The target is the bacterial ribonuclease VapC.

Target sequence: MRVLLDTSVIVPALRGQQTLWERLQDVESAYLCVPVLAELLTGALRASNPPEAIAAVRQFASRFPPVLPCDEQTAALYAEIESHLRQQGTPIPVNDLWIAAVARQHHLLLATRDAHYERIPQLQVEVW

Starting nanobody, numbered sequentially along the chain: QVQLVESGGGLVQAGGSLRLSCAASGRTFSIPAMGWFRQAPGKERESVAAINLISGKTHYADSVKGRFTISRDNSKNTVYLQMNSLKPEDTAVYYCAAGTSFDLGSESDYGYWGQGTQVTVSS

Co-folded model of the target and the binder:
């Protein structure tokens, strides 16, 4: 399976937990997207040693293909997902909408700790 | 899968230096840890040095601290072991290992191993 990694599965790995690395043994390929990288870098700027934390984020990201950007197709998928969830009365955070849109755009399974992604149509989700 | 290829072993006089290299290939994205182990004739394999490829944290066996340095080049998926002030007791087959180890010095979480490279230190 080809997966998009959500921030919630990455942060524990940066803190030394093994779960992500064990799960990655069973996937074909893994990807990061710009909204996830932004969240990781934002967290790193708030760490006790920001230069060290930023370096760890960049070293982690360098192990994967180039970080997937948001583009016009991503924006269209974002709007579709947001409108669907608003009509259902179940909104999710803005960054999670961008992450879900990237996953749908590239036909990637979203690996996350957040089950609220399971409400999103045409998105495969695994809760890790 | 991950493949590991060691190089740089050989014969050296006591007090000399060698640099071992271990190039990783394959599914390296899933491997946060790499290290060096060694096995002398008639002895069990022991940890020498290891590194967390994400954080840069290192581990060294007490017998090599101050003499050996592990380093990484993540752009080449390669780790190095710089061995200085070599002693006859350092004579062994040196193995590169990779895995998901929490405890960098613990052999149990290293699932991938190279073929080994011989280091011989003459007196």
């Amino acid at each position: 399976m080809r997966v998009l990694l959500d921030t919630s599965v990455i942060v524990p790995a940066l803190r030394g937990q093994q779960t992500l690395w064990e799960r990655l043994q069973d996937v074909e390929s893994a990807y990061l997207c710009v909204p996830v990288l932004a969240e990781l870098l934002t967290g790193a700027l708030r760490a006790s040693n920001p230069p060290e934390a930023i370096a760890a984020v960049r070293q982690f990201a360098s192990r994967f293909p180039p970080v997937l950007p948001c583009d016009e197709q991503t924006a269209a998928l974002y709007a579709e997902i947001e409108s669907h969830l608003r009509q259902q009365g179940t909104p999710i955070p803005v960054n999670d909408l961008w992450i879900a849109a990237v996953a749908r755009q590239h036909h990637l399974l979203l690996a996350t700790r957040d089950a609220h992604y399971e409400r999103i149509p045409q998105l495969q989700v695994e809760v890790w | 899968q991950v493949q590991l290829v060691e190089s740089g072993g050989g014969l050296v006089q006591a007090g000399g230096s060698l640099r071992l290299s271990c190039a990783a290939s394959g599914r390296t994205f899933s491997i946060p840890a790499m290290g060096w182990f060694r096995q002398a004739p008639g002895k069990e394999r022991e940890s020498v040095a290891a590194i967390n490829l994400i954080s840069g944290k290192t581990h060294y066996a007490d017998s090599v601290k101050g003499r050996f340095t592990i380093s990484r080049d993540n752009s080449k998926n390669t780790v190095y072991l710089q061995m200085n002030s070599l002693k006859p007791e350092d004579t062994a087959v040196y193995y590169c290992a990779a895995g998901t180890s929490f405890d960098l010095g613990s052999e149990s979480d290293y699932g991938y191993w190279g073929q080994g490279t011989q280091v011989t230190v003459s007196s």

All structures and binding outcomes here are computed predictions, and none has been measured.

## Candidate 1: position 27

When R27->K is applied to the starting nanobody, contact with the target is predicted to strengthen. In CDR1, the arginine hydrogen-bonds to the backbone of target L24, Q25 and V27. Lysine keeps the bonds to Q25 and V27, and binder D109 gains one to target Q18. Both side chains can donate to backbone carbonyls, so the local contacts do not explain the advantage. This becomes the working design.

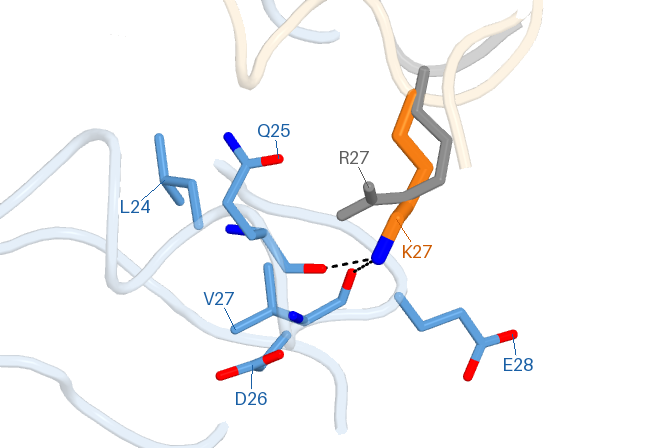
R27->K beside target L24, Q25 and V27, with the old side chain gray, the new one orange and target residues blue. Dashes in these pictures mark polar contacts in a single prediction; the text counts only contacts that most of the models share.

## Candidate 2: position 32

With P32->D, predicted affinity falls sharply. The CDR1 proline rests against target W21, whereas the aspartate variant cannot be placed on the target with confidence. A charged group is a poor partner for a tryptophan face, and removing proline may also loosen the loop. P32 stays.

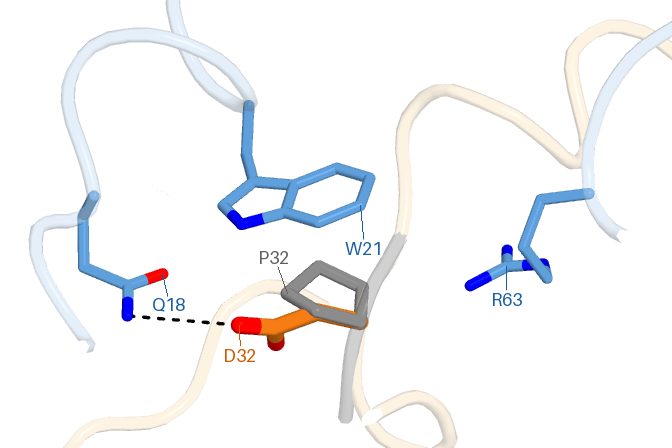
P32->D with target Q18, W21 and R63.

## Candidate 3: position 102

Modelled binding after F102->P is better than that of the working design. The CDR3 phenylalanine lies against target Q18, and proline touches both G16 and Q18. Binder T100 gains contact with target Q25 but loses its backbone hydrogen bond to Q18. The new D109 bond also goes, as does the contact of binder I54 with target R63. A compact, rigid ring probably fits this target loop well enough to outweigh those losses. The change is kept.

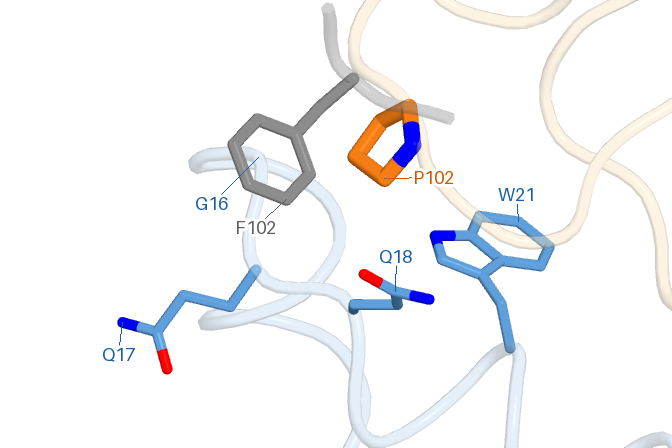
F102->P with target G16, Q17, Q18 and W21.

## Candidate 4: position 53

Applying L53->W should weaken contact with the target. Leucine and tryptophan both lean on target R63 from CDR2, so the larger ring finds no new partner. Binder F29 picks up target A30, but binder S30 loses its side-chain hydrogen bond to Q25, suggesting that the bulk shifts the neighboring loop. Leucine is retained.

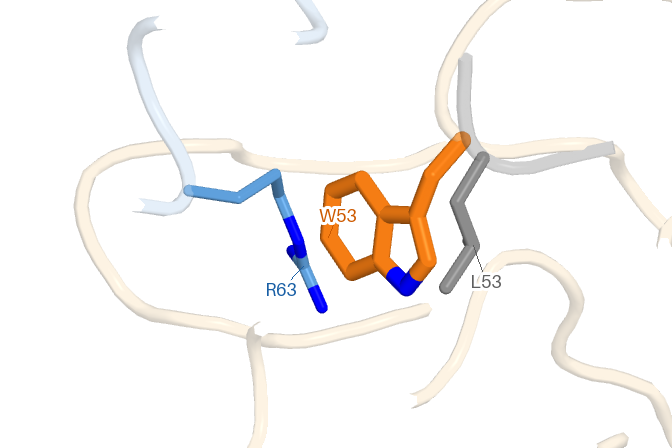
L53->W beside target R63.

## Candidate 5: position 30

The change S30->N lowers the predicted affinity. In CDR1, serine touches target L24 and hydrogen-bonds to Q25 through both backbone and side chain. Asparagine touches both residues but makes neither bond. Binder K27 gains a bond to the L24 backbone, while binder Y112 loses one to Q25. The longer side chain appears to crowd the polar network around Q25, and it is set aside.

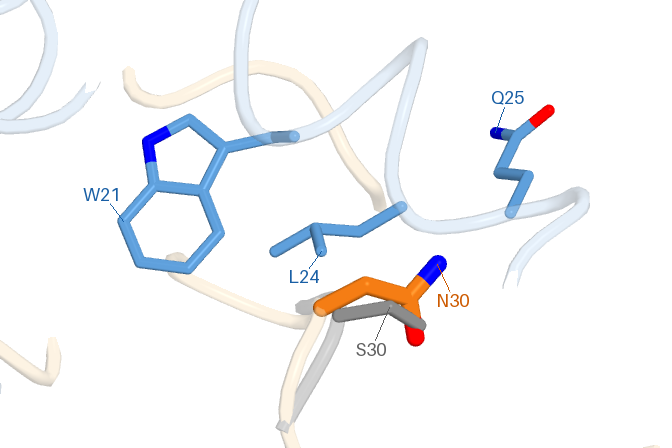
S30->N with target W21, L24 and Q25.

## Candidate 6: position 101

After S101->D, computed binding surpasses that of the working design. This CDR3 residue lies against target Q18 before and after, and binder I54 regains its contact with target R63. A carboxylate is a reasonable neighbor for a glutamine amide, but no new hydrogen bond appears, so the contacts explain the gain only in part. D101 is carried forward.

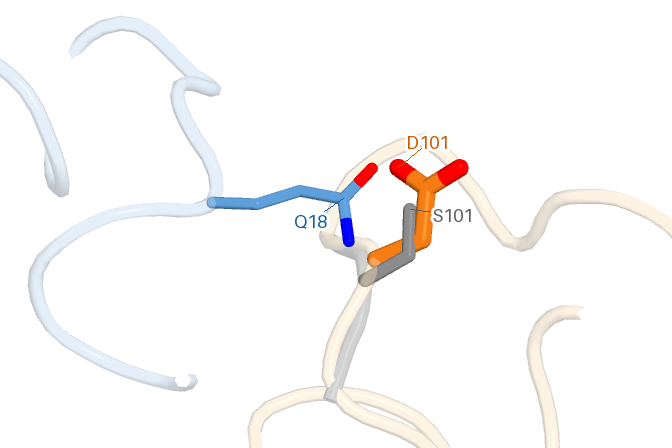
S101->D beside target Q18.

## Candidate 7: positions 27, 102 and 103

When K27->R, P102->M and D103->E are applied together, contact with the target is expected to weaken greatly. Arginine adds a bond to the backbone of target L24. In CDR3, however, the proline has by now settled against target G16, Q17, Q18 and W21, and methionine reaches only G16. Glutamate gives up the aspartate's faint contact with G16. Binder F29 also loses target S29, and binder L53 loses R63. The diminished CDR3 contact is a plausible cause, though no single change can be blamed. None is kept.

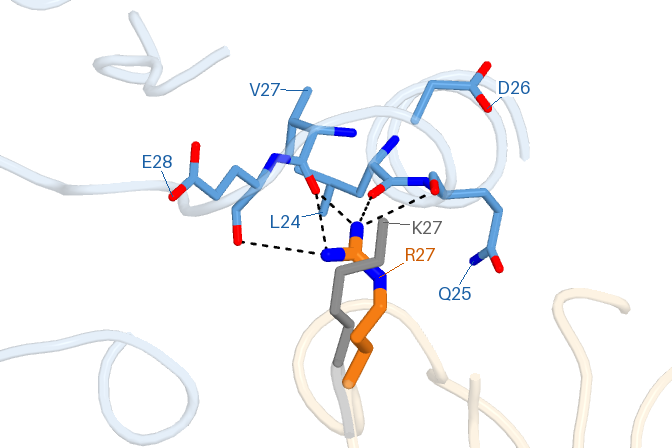
K27->R with target L24, Q25, D26, V27 and E28.

## Candidate 8: positions 29, 30 and 103

Together, F29->W, S30->A and D103->N raise the predicted affinity. In CDR1, phenylalanine contacts target L24, S29, R63 and F64. Tryptophan keeps these, extends to target V27, E28 and A30, and bonds to R63 through its backbone. Alanine gives up the serine's side-chain bond to Q25 but preserves the backbone bond and the L24 contact.

In CDR3, asparagine hydrogen-bonds to the backbone of target G16, which aspartate only grazes. An amide can donate to a carbonyl, as a carboxylate cannot. Binder K27 also gains a bond to the L24 backbone and contact with Q25, while binder L53 slips from R63. The credit cannot be divided, and all three changes enter the working design.

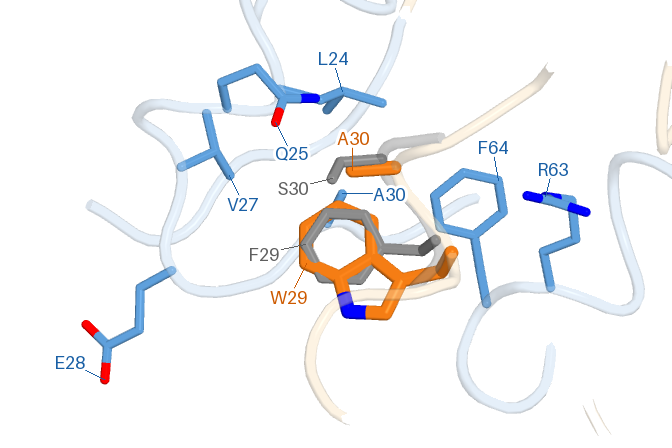
F29->W and S30->A with target L24, Q25, V27, E28, A30, R63 and F64.

## Candidate 9: position 31

Predicted binding after I31->R is worse than that of the working design. This CDR1 position bonds to target R63 through its backbone with either side chain. Arginine adds a hydrogen bond to target Q25, and binder N74 gains one to Q59, but binder Y112 loses its bond to Q25 and binder W29 loses V27. The arginine seems to displace an existing partner of Q25, so its new bond brings no net benefit. I31 remains.

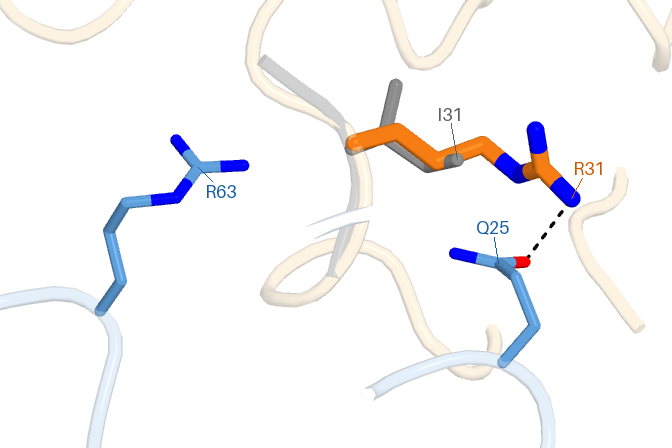
I31->R with target Q25 and R63.

## Candidate 10: position 100

With T100->E in place, contact with the target should weaken. The CDR3 threonine sits against target W21 and Q25. Glutamate keeps Q25, loses W21 and brings its negative charge close to target E22. Repulsion and the lost aromatic contact probably both contribute, and threonine stays.

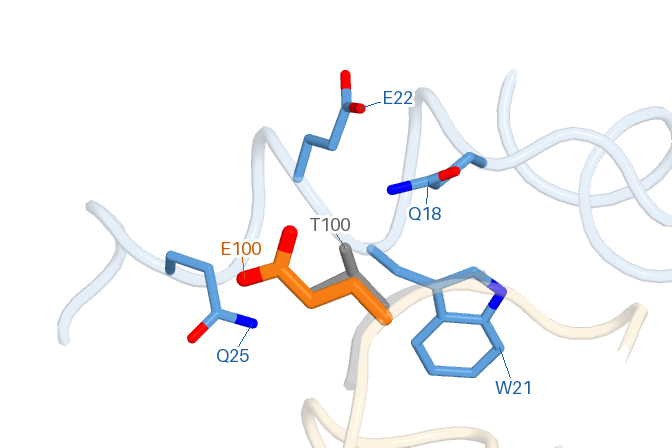
T100->E with target Q18, W21, E22 and Q25.

## Candidate 11: positions 28, 30 and 103

Combining T28->S, A30->E and N103->G causes a large drop in predicted affinity. In the working design, the backbones of binder T28 and A30 bond to target R63 and Q25 respectively, the alanine touches L24, and binder N103 bonds to the G16 backbone. The variant yields no reliable model of the complex. Glutamate may be too large for position 30, and glycine removes the amide that reaches G16, but the effects cannot be separated. All three changes are dropped.

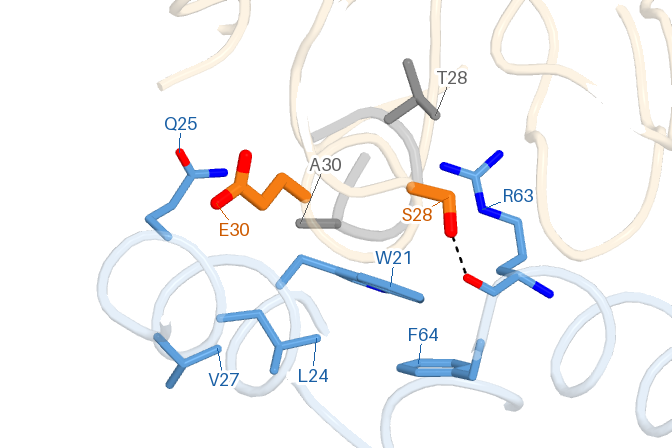
A30->E and T28->S with target W21, L24, Q25, V27, R63 and F64.

## Candidate 12: position 112

Modelled binding after Y112->T is about level with that of the working design. The CDR3 tyrosine hydrogen-bonds to target Q25, while the shorter threonine makes no lasting contact. This bond therefore seems dispensable, and its loss alone is unlikely to account for candidates 5 and 9. With nothing gained, Y112 is retained.

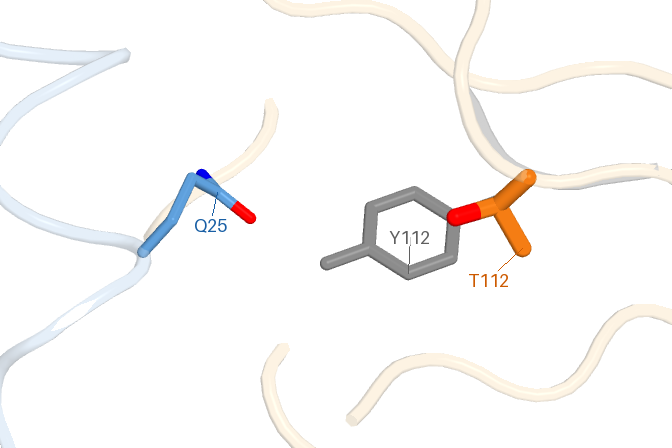
Y112->T beside target Q25.

## Candidate 13: position 101

When D101->S restores the starting residue, contact with the target is predicted to weaken. Aspartate lies against target Q18, whereas serine only brushes it. This agrees with candidate 6 and suggests that the extra reach of aspartate helps CDR3 meet the glutamine. D101 stays.

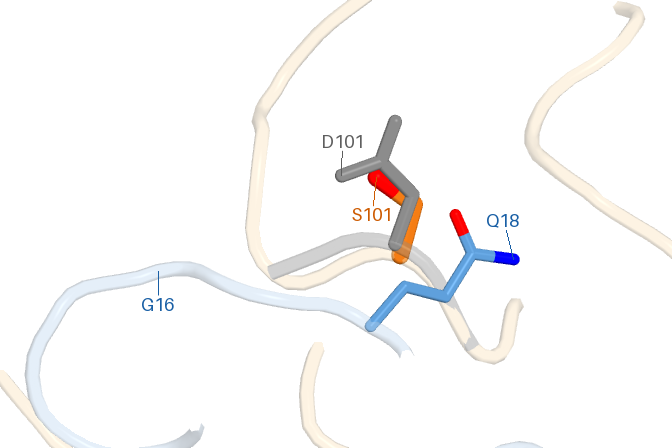
D101->S with target G16 and Q18.

## Candidate 14: position 53

The change L53->F reduces the computed affinity. By now the CDR2 leucine only skims target Q59 and R63, and phenylalanine makes firmer contact with R63. The contacts do not explain the decline, but as with tryptophan, an aromatic ring beside this arginine brings no benefit. The change is discarded.

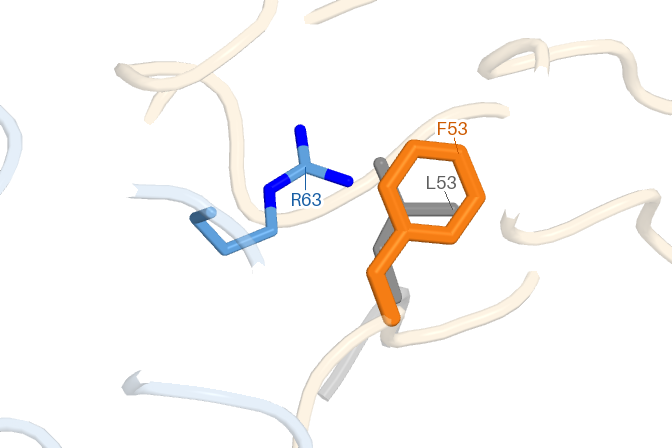
L53->F beside target R63.

## Candidate 15: position 53

After L53->K, expected binding falls below that of the working design. In place of leucine's light touch on target Q59 and R63, lysine puts a positive charge near R63, where repulsion is likely. All three replacements tried here are longer or bulkier than leucine, which may also matter. L53 remains.

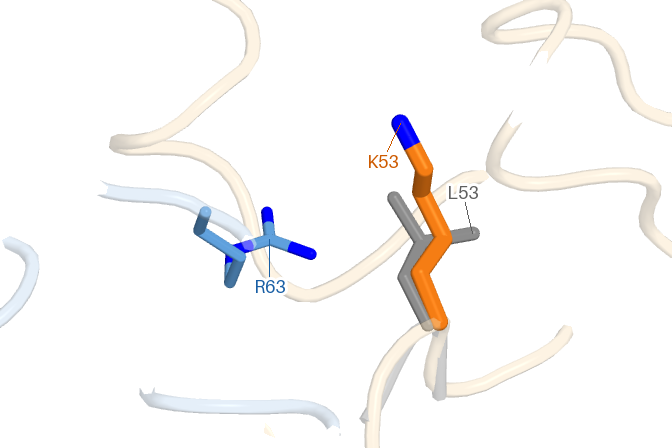
L53->K beside target R63.

## Candidate 16: position 54

Introducing I54->N should loosen contact with the target. From CDR2, isoleucine nestles among target W21, A56, F60 and R63. Asparagine keeps only F60, although it adds a hydrogen bond to that residue's backbone. The bond apparently cannot repay the lost packing in this largely hydrophobic patch, and isoleucine is kept.

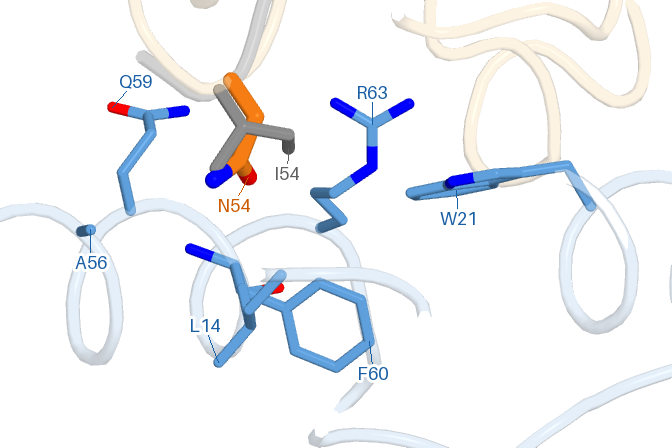
I54->N with target W21, A56, Q59, F60 and R63.

## Candidate 17: position 102

With P102->V, predicted affinity declines. Proline spans target G16, Q17, Q18 and W21, while valine, like methionine earlier, reaches only G16. Binder N74 gains a bond to target Q59, but CDR1 loosens: binder K27, W29 and A30 lose packing against target Q25, V27 and L24 respectively. Valine is close to proline in size, so proline's hold on the backbone shape is probably what counts. P102 stays.

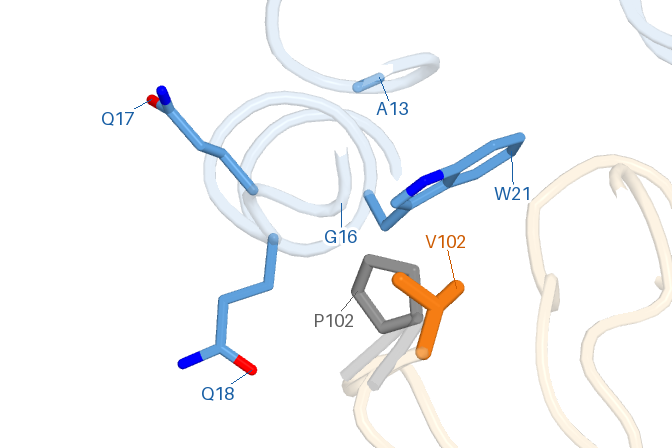
P102->V with target G16, Q17, Q18 and W21.

## The resulting design

The best design overall is candidate 8, which carries R27->K, F29->W, S30->A, S101->D, F102->P and D103->N. It is predicted to bind far better than the starting nanobody, and its interface is modelled with confidence.

Final sequence: QVQLVESGGGLVQAGGSLRLSCAASGKTWAIPAMGWFRQAPGKERESVAAINLISGKTHYADSVKGRFTISRDNSKNTVYLQMNSLKPEDTAVYYCAAGTDPNLGSESDYGYWGQGTQVTVSS

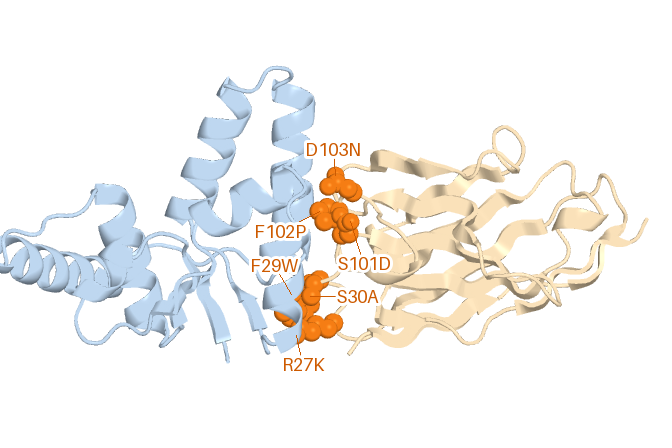
The whole final complex, with the target pale blue, the binder pale orange and side chains that differ from the start shown as orange spheres.

## What VapC wants from a binder

The predictions favor a CDR1 held by backbone hydrogen bonds, from binder positions 28, 29 and 31 to target R63 and from 30 to Q25. Lysine at 27 addresses the backbone of target L24, Q25 and V27. A large aromatic at 29 covers the surface between target L24 and F64, with a small residue at 30, although tryptophan and alanine there were tested only alongside N103.

Target W21 is a shared hydrophobic anchor for binder P32, I54, T100 and P102, with I54 also covering F60. Along the target's G16 to Q18 stretch, the models favor aspartate at 101, proline at 102 and, more tentatively, asparagine at 103. The bond from binder Y112 appears optional.

The predictions disfavor charged or strongly polar replacements at binder 32 and 54, larger side chains at 30 and 53, arginine at 31, and the loss of proline at 102. They also argue against negative charge near target E22 and positive charge near R63. An added hydrogen bond is not expected to help when it costs established packing.